User: The site on this bacterial ABM domain-containing protein is largely helical, mixing small nonpolar side chains with exposed backbone and scattered charges. How can a nanobody cover the greasy parts while satisfying the polar groups it buries?

The target sequence: MQAHTEALEITTFRLQDCTWRTFLRANAEVDAWLRRQPGFRWRRIARRRDGTVVDMLLWDSVAHGTAAARRLMRELRGAAIHALIDPNTVSWDIAPVQHVSGEARDGREADAETETDSLAA

The starting nanobody: QWQLVESGGGLVQAGGSLRLSCTASGFTVSEYVVGWYRQTAGNEREWVAFITAGGRTYYADSVKGRFTISRDNAKNTVYLQMNSLKPEDTAVYYCATSRISSFRLTKYWGQGTPVTVSS

This is the structural model for those sequences.
Amino acid sequence: MQAHTEALEITTFRLQDCTWRTFLRANAEVDAWLRRQPGFRWRRIARRRDGTVVDMLLWDSVAHGTAAARRLMRELRGAAIHALIDPNTVSWDIAPVQHVSGEARDGREADAETETDSLAA
Amino acid sequence: QWQLVESGGGLVQAGGSLRLSCTASGFTVSEYVVGWYRQTAGNEREWVAFITAGGRTYYADSVKGRFTISRDNAKNTVYLQMNSLKPEDTAVYYCATSRISSFRLTKYWGQGTPVTVSS
């Protein structure tokens, strides 16, 4: 029996002296692009107390997430978000999900989530 | 390889105008985000304005309505039109672009062009 192993992509970074609202506005282009990518499930962006942004994406597999990351570097190379990120602070990783606890969902659901610009700390 | 060269800085009276130019070599300005930052003595650089590959523009609150960023693709040049200048706009202005490759983000900077706004 073969199981589809979903994957969590986590990117952390500091902003380059911009407001949280400006950063979130720049992400509309990225959100639209992500909805078109094979295997994309959902995105969550959180901010730590020290201002570090934690960008979390769930994919159908590591292969889906890795392929999307390569396409992003090519297709979104001119996007606003690249001006707003401090390059010396970027950390990226992707890993297969090994354990799930809590309420689970079958398959993919619609991605019509509201932006969370009210999460400024 | 990738180079950005600013010009157009100088001394101007409050209320006056200047246009800064940033000419790129090694890359096409219409394919990357390109923008302006400024730095006053003893402070970190702050972003001022940038233009995306798609032509969308962003401005810091302190300059909205007074500064306009634009692009001339034929000359591979980005401009910053600065109107209604204030003494607080005195800074060294830097042109910059960001490149993402192999999960690295690299920022390229020009040499800077000083702007002084006298009262």
């Amino acid at each position: 029996m073969q199981a589809h192993t979903e994957a969590l992509e986590i990117t952390t970074f500091r902003l380059q002296d911009c407001t949280w609202r400006t950063f979130l506005r720049a992400n509309a282009e990225v959100d639209a692009w992500l909805r078109r990518q094979p295997g994309f499930r959902w995105r969550r962006i959180a901010r730590r107390r020290d201002g570090t942004v934690v960008d979390m994406l769930l994919w159908d597999s590591v292969a889906h997430g890795t392929a999307a990351a390569r396409r992003l570097m090519r297709e979104l190379r001119g996007a606003a978000i690249h001006a707003l990120i401090d390059p010396n602070t970027v950390s990226w990783d992707i890993a297969p999900v090994q354990h799930v606890s809590g309420e689970a969902r079958d398959g993919r659901e619609a991605d019509a989530e509201t932006e969370t610009d009210s999460l400024a700390a | 390889q990738w180079q950005l060269v600013e010009s157009g800085g100088g001394l101007v009276q409050a209320g006056g105008s200047l246009r800064l130019s940033c000419t790129a070599s090694g890359f096409t300005v219409s394919e990357y985000v390109v923008g302006w930052y400024r730095q006053t003595a003893g402070n970190e650089r702050e972003w001022v304005a940038f233009i995306t590959a798609g032509g969308r523009t962003y401005y810091a609150d302190s300059v909205k309505g007074r500064f306009t960023i634009s692009r001339d693709n034929a000359k591979n040049t980005v401009y910053l039109q600065m109107n209604s200048l204030k003494p607080e706009d005195t800074a060294v202005y830097y042109c910059a672009t960001s490149r993402i490759s192999s999960f690295r983000l690299t920022k390229y900077w020009g040499q800077g062009t000083p702007v002084t706004v006298s009262s």

Reply: The starting design uses all three binding loops, or CDRs, along with framework residues. Structures and outcomes here are computational estimates, with none measured. Numbering runs sequentially along each chain, without an antibody scheme. Each candidate is made from the working design, the best so far, and compared with it.

User: Which direction does binding move with A53Q and I100D?

Reply: Sharply downward, in the prediction. Ala53 in CDR2 makes a backbone hydrogen bond to target Gly78, while Ile100 in CDR3 rests against target Met73, Arg77 and His82. The candidate has no reliable bound model. Burying aspartate's charge could be costly, but either replacement may be responsible.

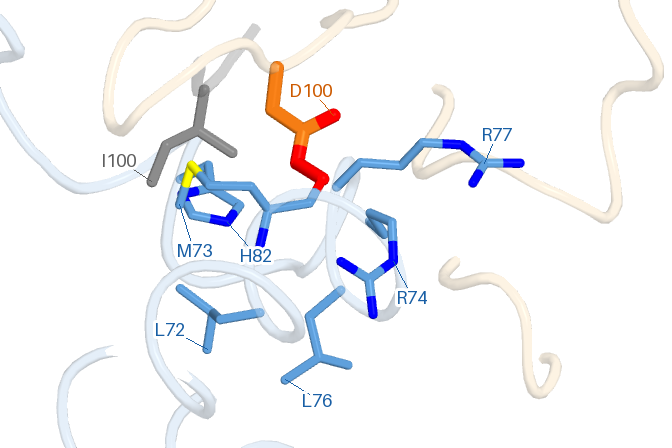
I100D beside target Met73, Arg77 and His82, with the old side chain gray, the new one orange and target residues blue. These views use one predicted model apiece and draw its polar contacts as dashes; some don't hold up in repeat predictions, and the text doesn't count them.

User: Is the Y58F candidate predicted to bind more strongly?

Reply: No, it appears comparable. Tyr58 in CDR2 lies against target Ala26 and Ala80, and phenylalanine keeps both while also reaching Arg25. Binder Glu46 comes near the like-charged target Asp17. The hydroxyl seems to matter little here, and the start remains the working design.

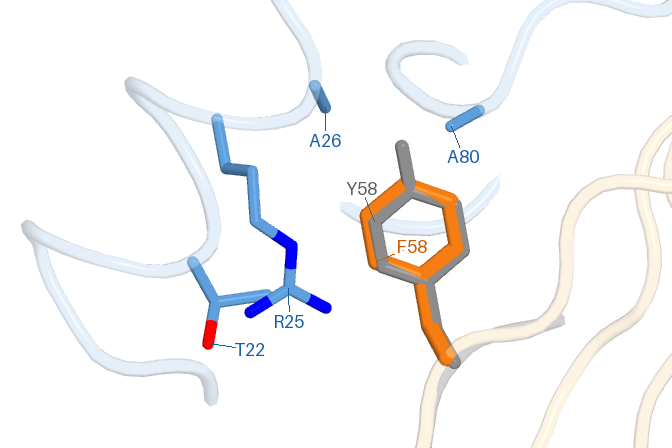
Y58F with target Thr22, Arg25, Ala26 and Ala80.

User: Explain what L105Y does to binding.

Reply: It greatly impairs predicted binding. Leu105 in CDR3 nestles among target His82, Ile85 and Pro87, and with tyrosine the nanobody cannot be placed with confidence. A longer, rigid ring with a polar tip probably fits this spot poorly.

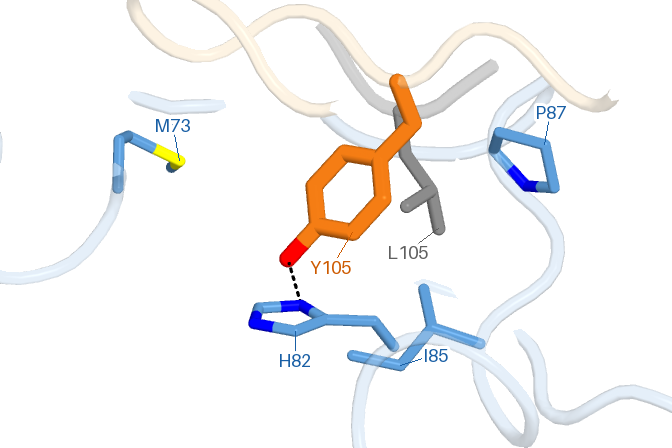
L105Y among target His82, Ile85 and Pro87.

User: With A53M and I100L, would the nanobody hold on more firmly?

Reply: No, it is expected to hold far less firmly. The original residues meet target Gly78 and the patch of Met73, Arg77 and His82, respectively. Both replacements are nonpolar but differently shaped, and without a dependable structure the contacts cannot explain the loss.

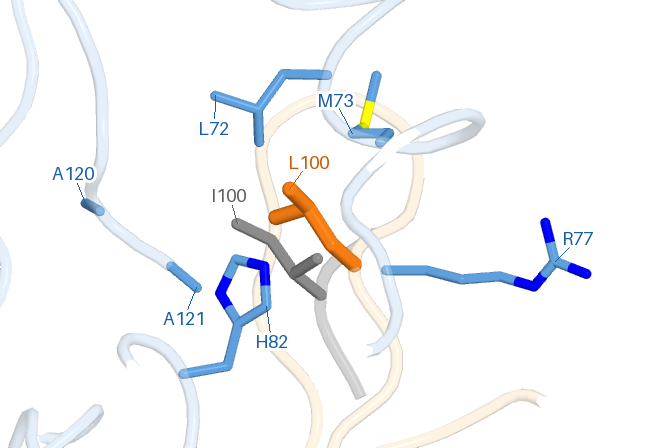
I100L near target Leu72, Met73, Arg77 and His82.

User: True or false: relative to the working design, T52V would favor binding.

Reply: False; it is predicted to disfavor binding. Thr52 in CDR2 leans on target Ala80, and the valine candidate's placement is uncertain. Valine is nearly the same size but has a methyl in place of the hydroxyl, so that hydroxyl may help, although no target partner for it is evident.

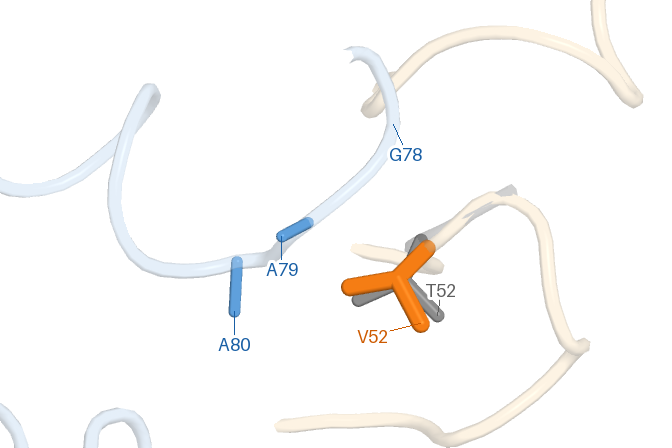
T52V beside target Gly78, Ala79 and Ala80.

User: Which way does binding move with K107R?

Reply: Upward, by a large predicted margin. Lys107 in CDR3 hydrogen bonds to the backbone of target Ala83. Arginine keeps that bond, adds others to target Gln16 and the backbone of His82 and Ile85, and lies against Ala83 and Pro87. Its flat guanidinium group donates hydrogen bonds in several directions, which likely suits this cluster of backbone oxygens. Although binder Glu46 approaches target Asp17, this becomes the working design.

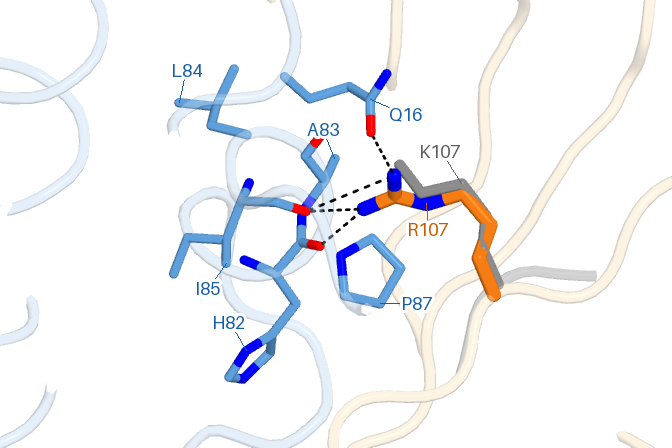
K107R with target Gln16, His82, Ala83, Ile85 and Pro87.

User: Is the candidate with F103H and R107A predicted to bind more strongly?

Reply: No, it appears to bind much more weakly. Phe103 in CDR3 covers target Ala69, Met73 and Trp92. No trustworthy complex emerges, but histidine is more polar than phenylalanine, and alanine cannot supply arginine's side-chain hydrogen bonds, so both could contribute.

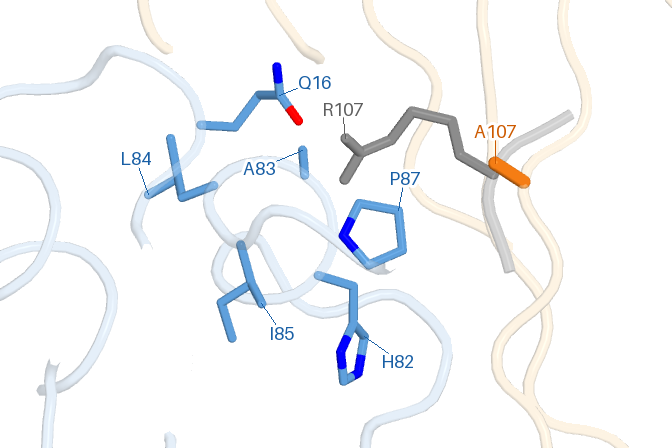
R107A, overlaid on the earlier design's pose, with target Gln16, His82, Ala83 and Ile85.

User: What do E31D and R107Y do to binding?

Reply: They severely impair it in the model. Glu31 in CDR1 forms a salt bridge with target Arg77, and aspartate offers that charge on a shorter arm. Tyrosine is unlikely to reproduce the bonding of binder Arg107 around target Ala83. With the bound arrangement unresolved, these effects cannot be separated.

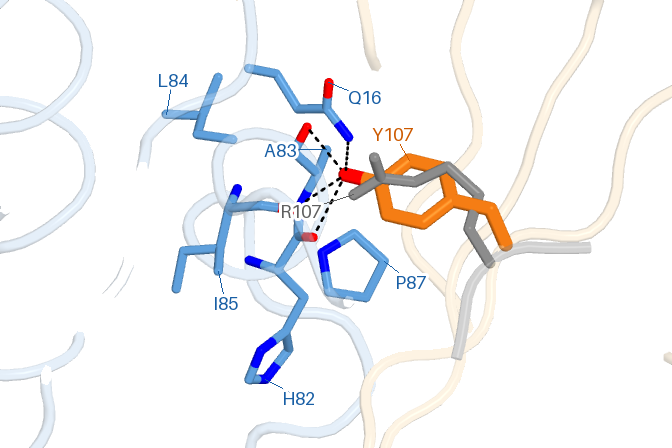
R107Y near target Gln16, His82, Ala83 and Pro87.

User: Would Y58W with S98L give a firmer hold?

Reply: No, the computed hold is far weaker. Binder Tyr58 meets target Ala26 and Ala80, while Ser98 in CDR3 touches target His82 and hydrogen bonds to its backbone. Both replacements add bulk, and leucine has no hydroxyl. Crowding is plausible, though there is no reliable structure to show it.

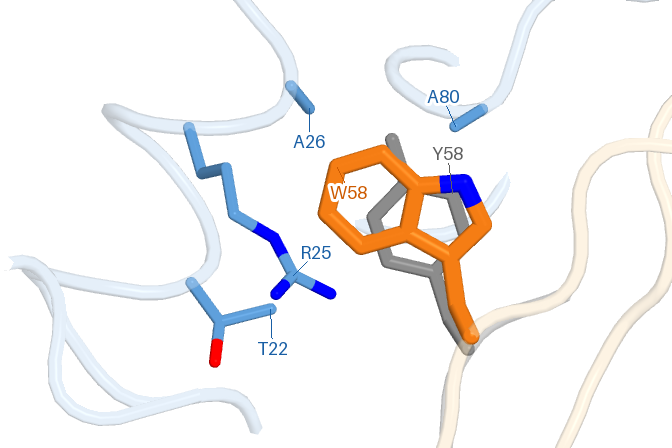
Y58W beside target Thr22, Arg25, Ala26 and Ala80.

User: True or false: F103G with L105Y would favor binding.

Reply: False; the prediction strongly disfavors the pair. Glycine gives up the ring's contacts with target Ala69 and Trp92 and only grazes Met73. Binder Tyr105 gains a hydrogen bond to target His82 but leaves Ile85. Elsewhere, binder Glu31 loses its packing against target Arg77, and binder Arg107 its bond to target Ala83. A new hydrogen bond apparently cannot pay for these losses.

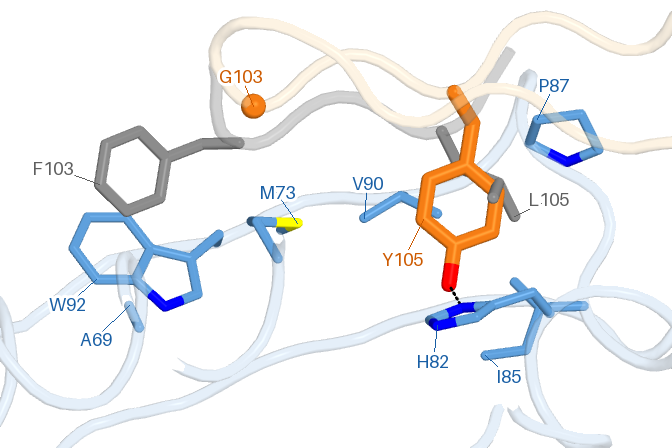
F103G and L105Y with target Ala69, Met73, His82, Ile85 and Trp92.

User: Where does binding go with E31Q and T52Y?

Reply: Steeply downward, by the prediction. Glutamine lacks the charge that pairs with target Arg77, and tyrosine puts a large ring where threonine sits against target Ala80. Either might hurt, but the candidate's own contacts are too uncertain to read.

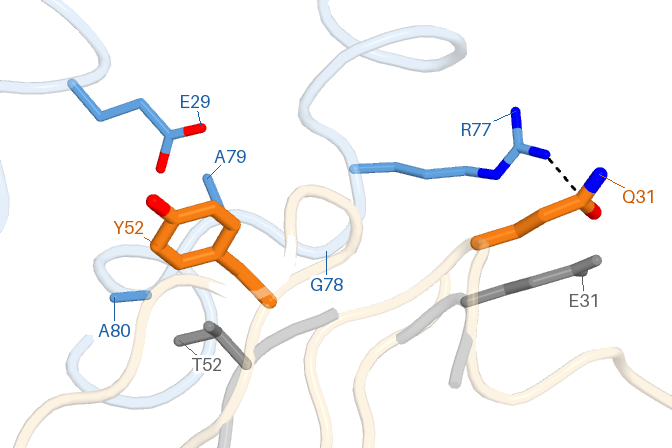
E31Q and T52Y near target Glu29, Arg77, Gly78 and Ala80.

User: Is stronger binding predicted for F103Y with L105M?

Reply: No, it appears weaker. Binder Met105 retains leucine's contacts with target His82, Ile85 and Pro87, whereas binder Tyr103 loses target Ala69 and Trp92 and merely brushes Met73. This suggests that a hydroxyl sits badly on that nonpolar patch, although the pair does not isolate it.

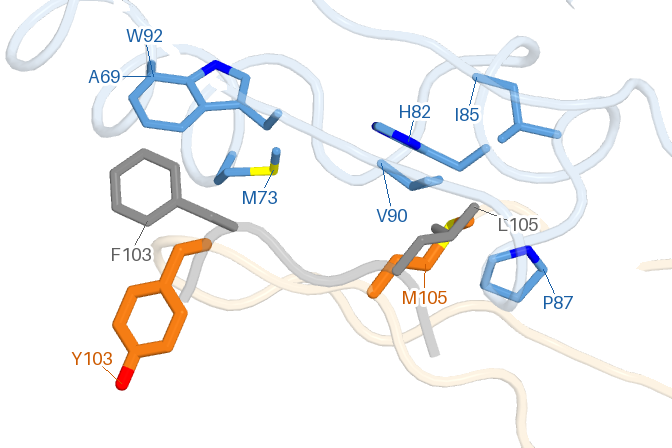
F103Y and L105M with target Ala69, Met73, His82, Pro87 and Trp92.

User: Explain how F50L and S98R affect binding.

Reply: They are predicted to impair it greatly. Phe50 in CDR2 spans target Ala80, Ala83 and Leu84, and leucine offers less surface to cover them. Arginine may be too long for serine's place against target His82. Both ideas are inferences, since the candidate settles into no convincing complex.

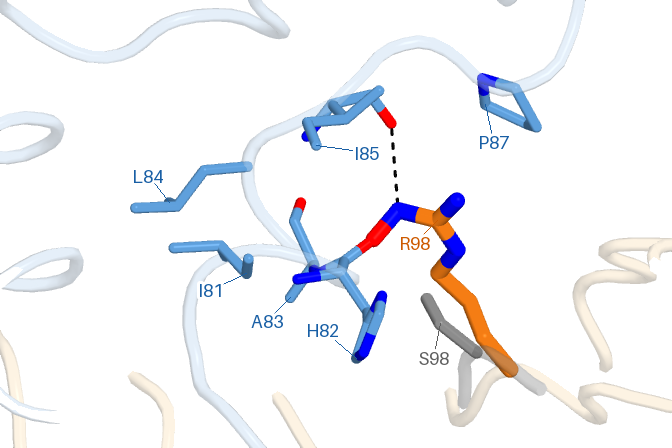
S98R beside target His82, Ala83, Leu84 and Ile85.

User: With E31D and L105I, would the nanobody grip more firmly?

Reply: No, far less firmly in the model. Binder Asp31 keeps the salt bridge to target Arg77. Binder Ile105 still meets target Ile85 and Pro87 but loses His82, and binder Phe103 comes away from target Met73. Branching closer to the backbone may disturb the fit of CDR3, though the shorter acid could also contribute.

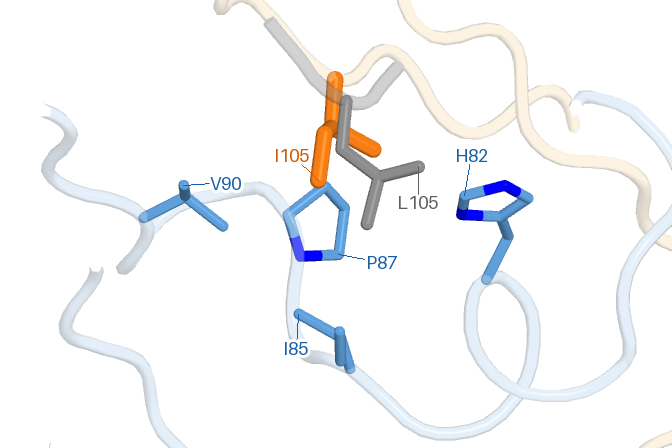
L105I among target His82, Ile85, Pro87 and Val90.

User: True or false: A53Y with I100L would favor binding.

Reply: True, according to the prediction. Binder Tyr53 keeps the backbone bond to target Gly78, adds a hydrogen bond to Glu29, and rests against Glu29 and Leu76. Binder Leu100 touches target Met73 and His82, as isoleucine does in the working design. The new contacts point to tyrosine, as does the poor showing of A53M with I100L, but that candidate also lacks K107R, so the comparison is imperfect. Both replacements join the working design.

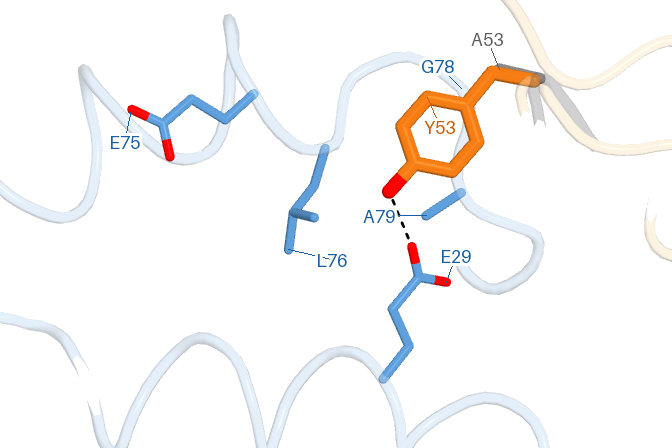
A53Y with target Glu29, Leu76, Gly78 and Ala79.

User: Is the candidate with R56V and F103M predicted to bind more strongly?

Reply: Yes, it appears to. Arg56 in CDR2 only skims target Glu29, and valine similarly skims target Arg25. Binder Met103 keeps phenylalanine's contacts with target Ala69, Met73 and Trp92. Meanwhile, binder Tyr58 gains contact with target Thr22, and binder Glu46 stops pressing on target Asp17. Less positive charge near target Arg25 could help, as could methionine's flexibility, and neither can be credited alone. Both are carried forward.

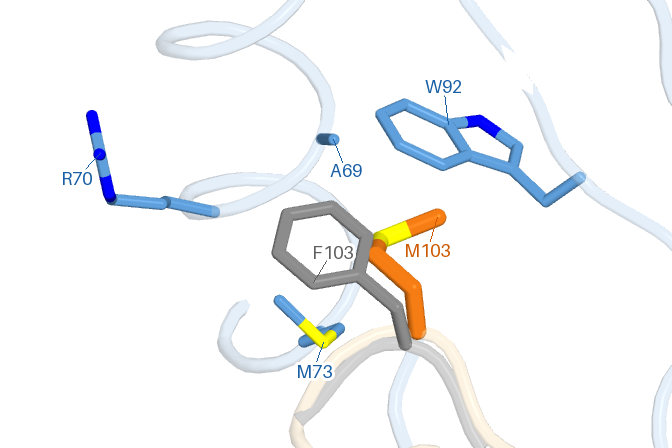
F103M beside target Ala69, Arg70, Met73 and Trp92.

User: What do S98R and S102M do to binding?

Reply: They sharply reduce computed binding. Binder Ser98 bonds to the backbone of target His82, while Ser102 in CDR3 hardly reaches target Met73. The new contacts cannot be assigned. Every candidate enlarging position 98 fares badly, which suggests limited room, though each carries another replacement too.

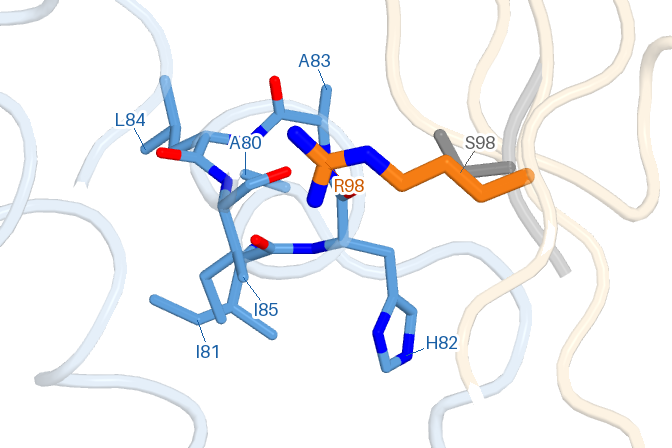
S98R, overlaid on the earlier design's pose, with target Ala80, His82, Ala83 and Ile85.

User: Would Y53L with R107I make the hold firmer?

Reply: No, it is expected to be much looser. Binder Tyr53 hydrogen bonds to target Glu29, and binder Arg107 to target Gln16 and the backbone around Ala83. Hydrocarbon side chains cannot make those bonds, a likely reason for the drop, although the model offers no clear binding orientation.

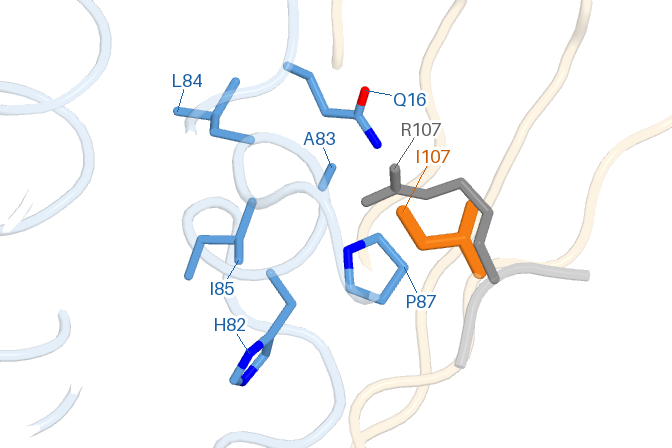
R107I near target Gln16, His82, Ala83 and Ile85.

User: True or false: E31V with Y53I would favor binding.

Reply: False; predicted binding falls a long way. Binder Val31 loses the salt bridge and makes only glancing contact with target Arg77 and Gly78. Binder Ile53 still touches target Gly78, but loses the backbone bond there and the contacts with Glu29, Leu76 and Ala79. Binder Val33 also parts from target His82. Lost polar pairing and shorter reach probably both matter.

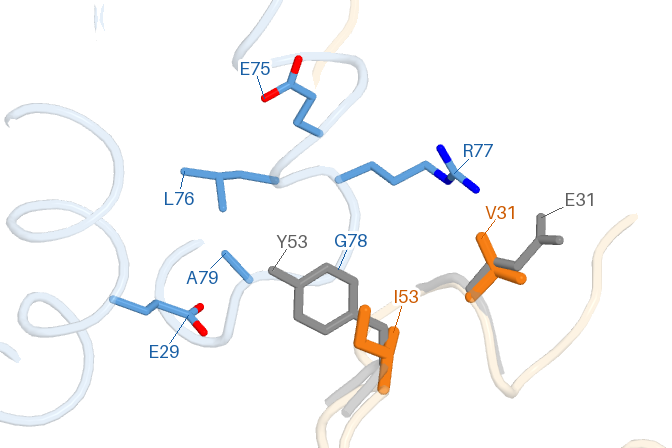
E31V and Y53I with target Glu29, Leu76, Arg77 and Gly78.

User: Which design ranks best overall?

Reply: The one carrying A53Y, R56V, I100L, F103M and K107R. Its predicted binding is far better than the start's, and its interface is modelled with confidence.

Its sequence: QWQLVESGGGLVQAGGSLRLSCTASGFTVSEYVVGWYRQTAGNEREWVAFITYGGVTYYADSVKGRFTISRDNAKNTVYLQMNSLKPEDTAVYYCATSRLSSMRLTRYWGQGTPVTVSS

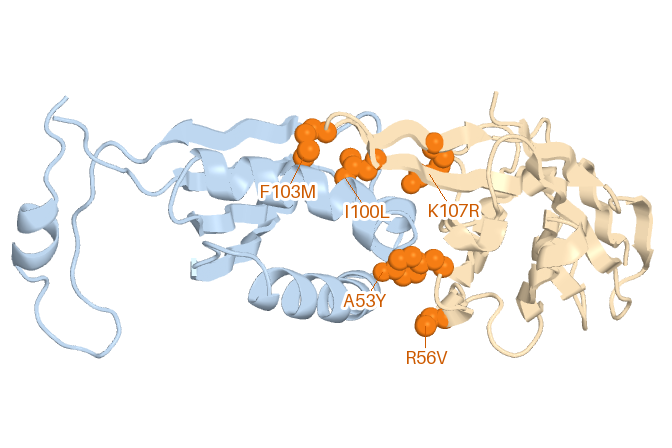
The whole final complex, with the target pale blue, the binder pale orange and side chains that differ from the start as orange spheres.

User: What does this target want from a binder?

Reply: The predictions favor hydrogen bonds to the target's backbone at His82, Ala83 and Ile85, surrounded by closely fitted nonpolar contacts. Arginine at binder position 107 has the clearest support, since it improves the design on its own. Binder Tyr37 and the small Ser98 also bond to this stretch, with binder Val33, Phe50 and Leu105 fitted around it.

Around target Met73, the favored binder residues are nonpolar, with leucine at 100 and methionine at 103. Elsewhere, the predictions favor an acid at 31 facing target Arg77, tyrosine at 53 reaching target Glu29, and threonine at 52 against target Ala80. Tyrosine and phenylalanine serve about equally at binder position 58, and the best design has a neutral residue at 56.

They disfavor tyrosine at binder position 105 and valine at 52, each tested alone. Less certainly, because the evidence comes from paired replacements, they argue against bulk at 98, charge at 100, glycine or polar rings at 103, and trading the polar groups at 31, 53 or 107 for plain hydrocarbon.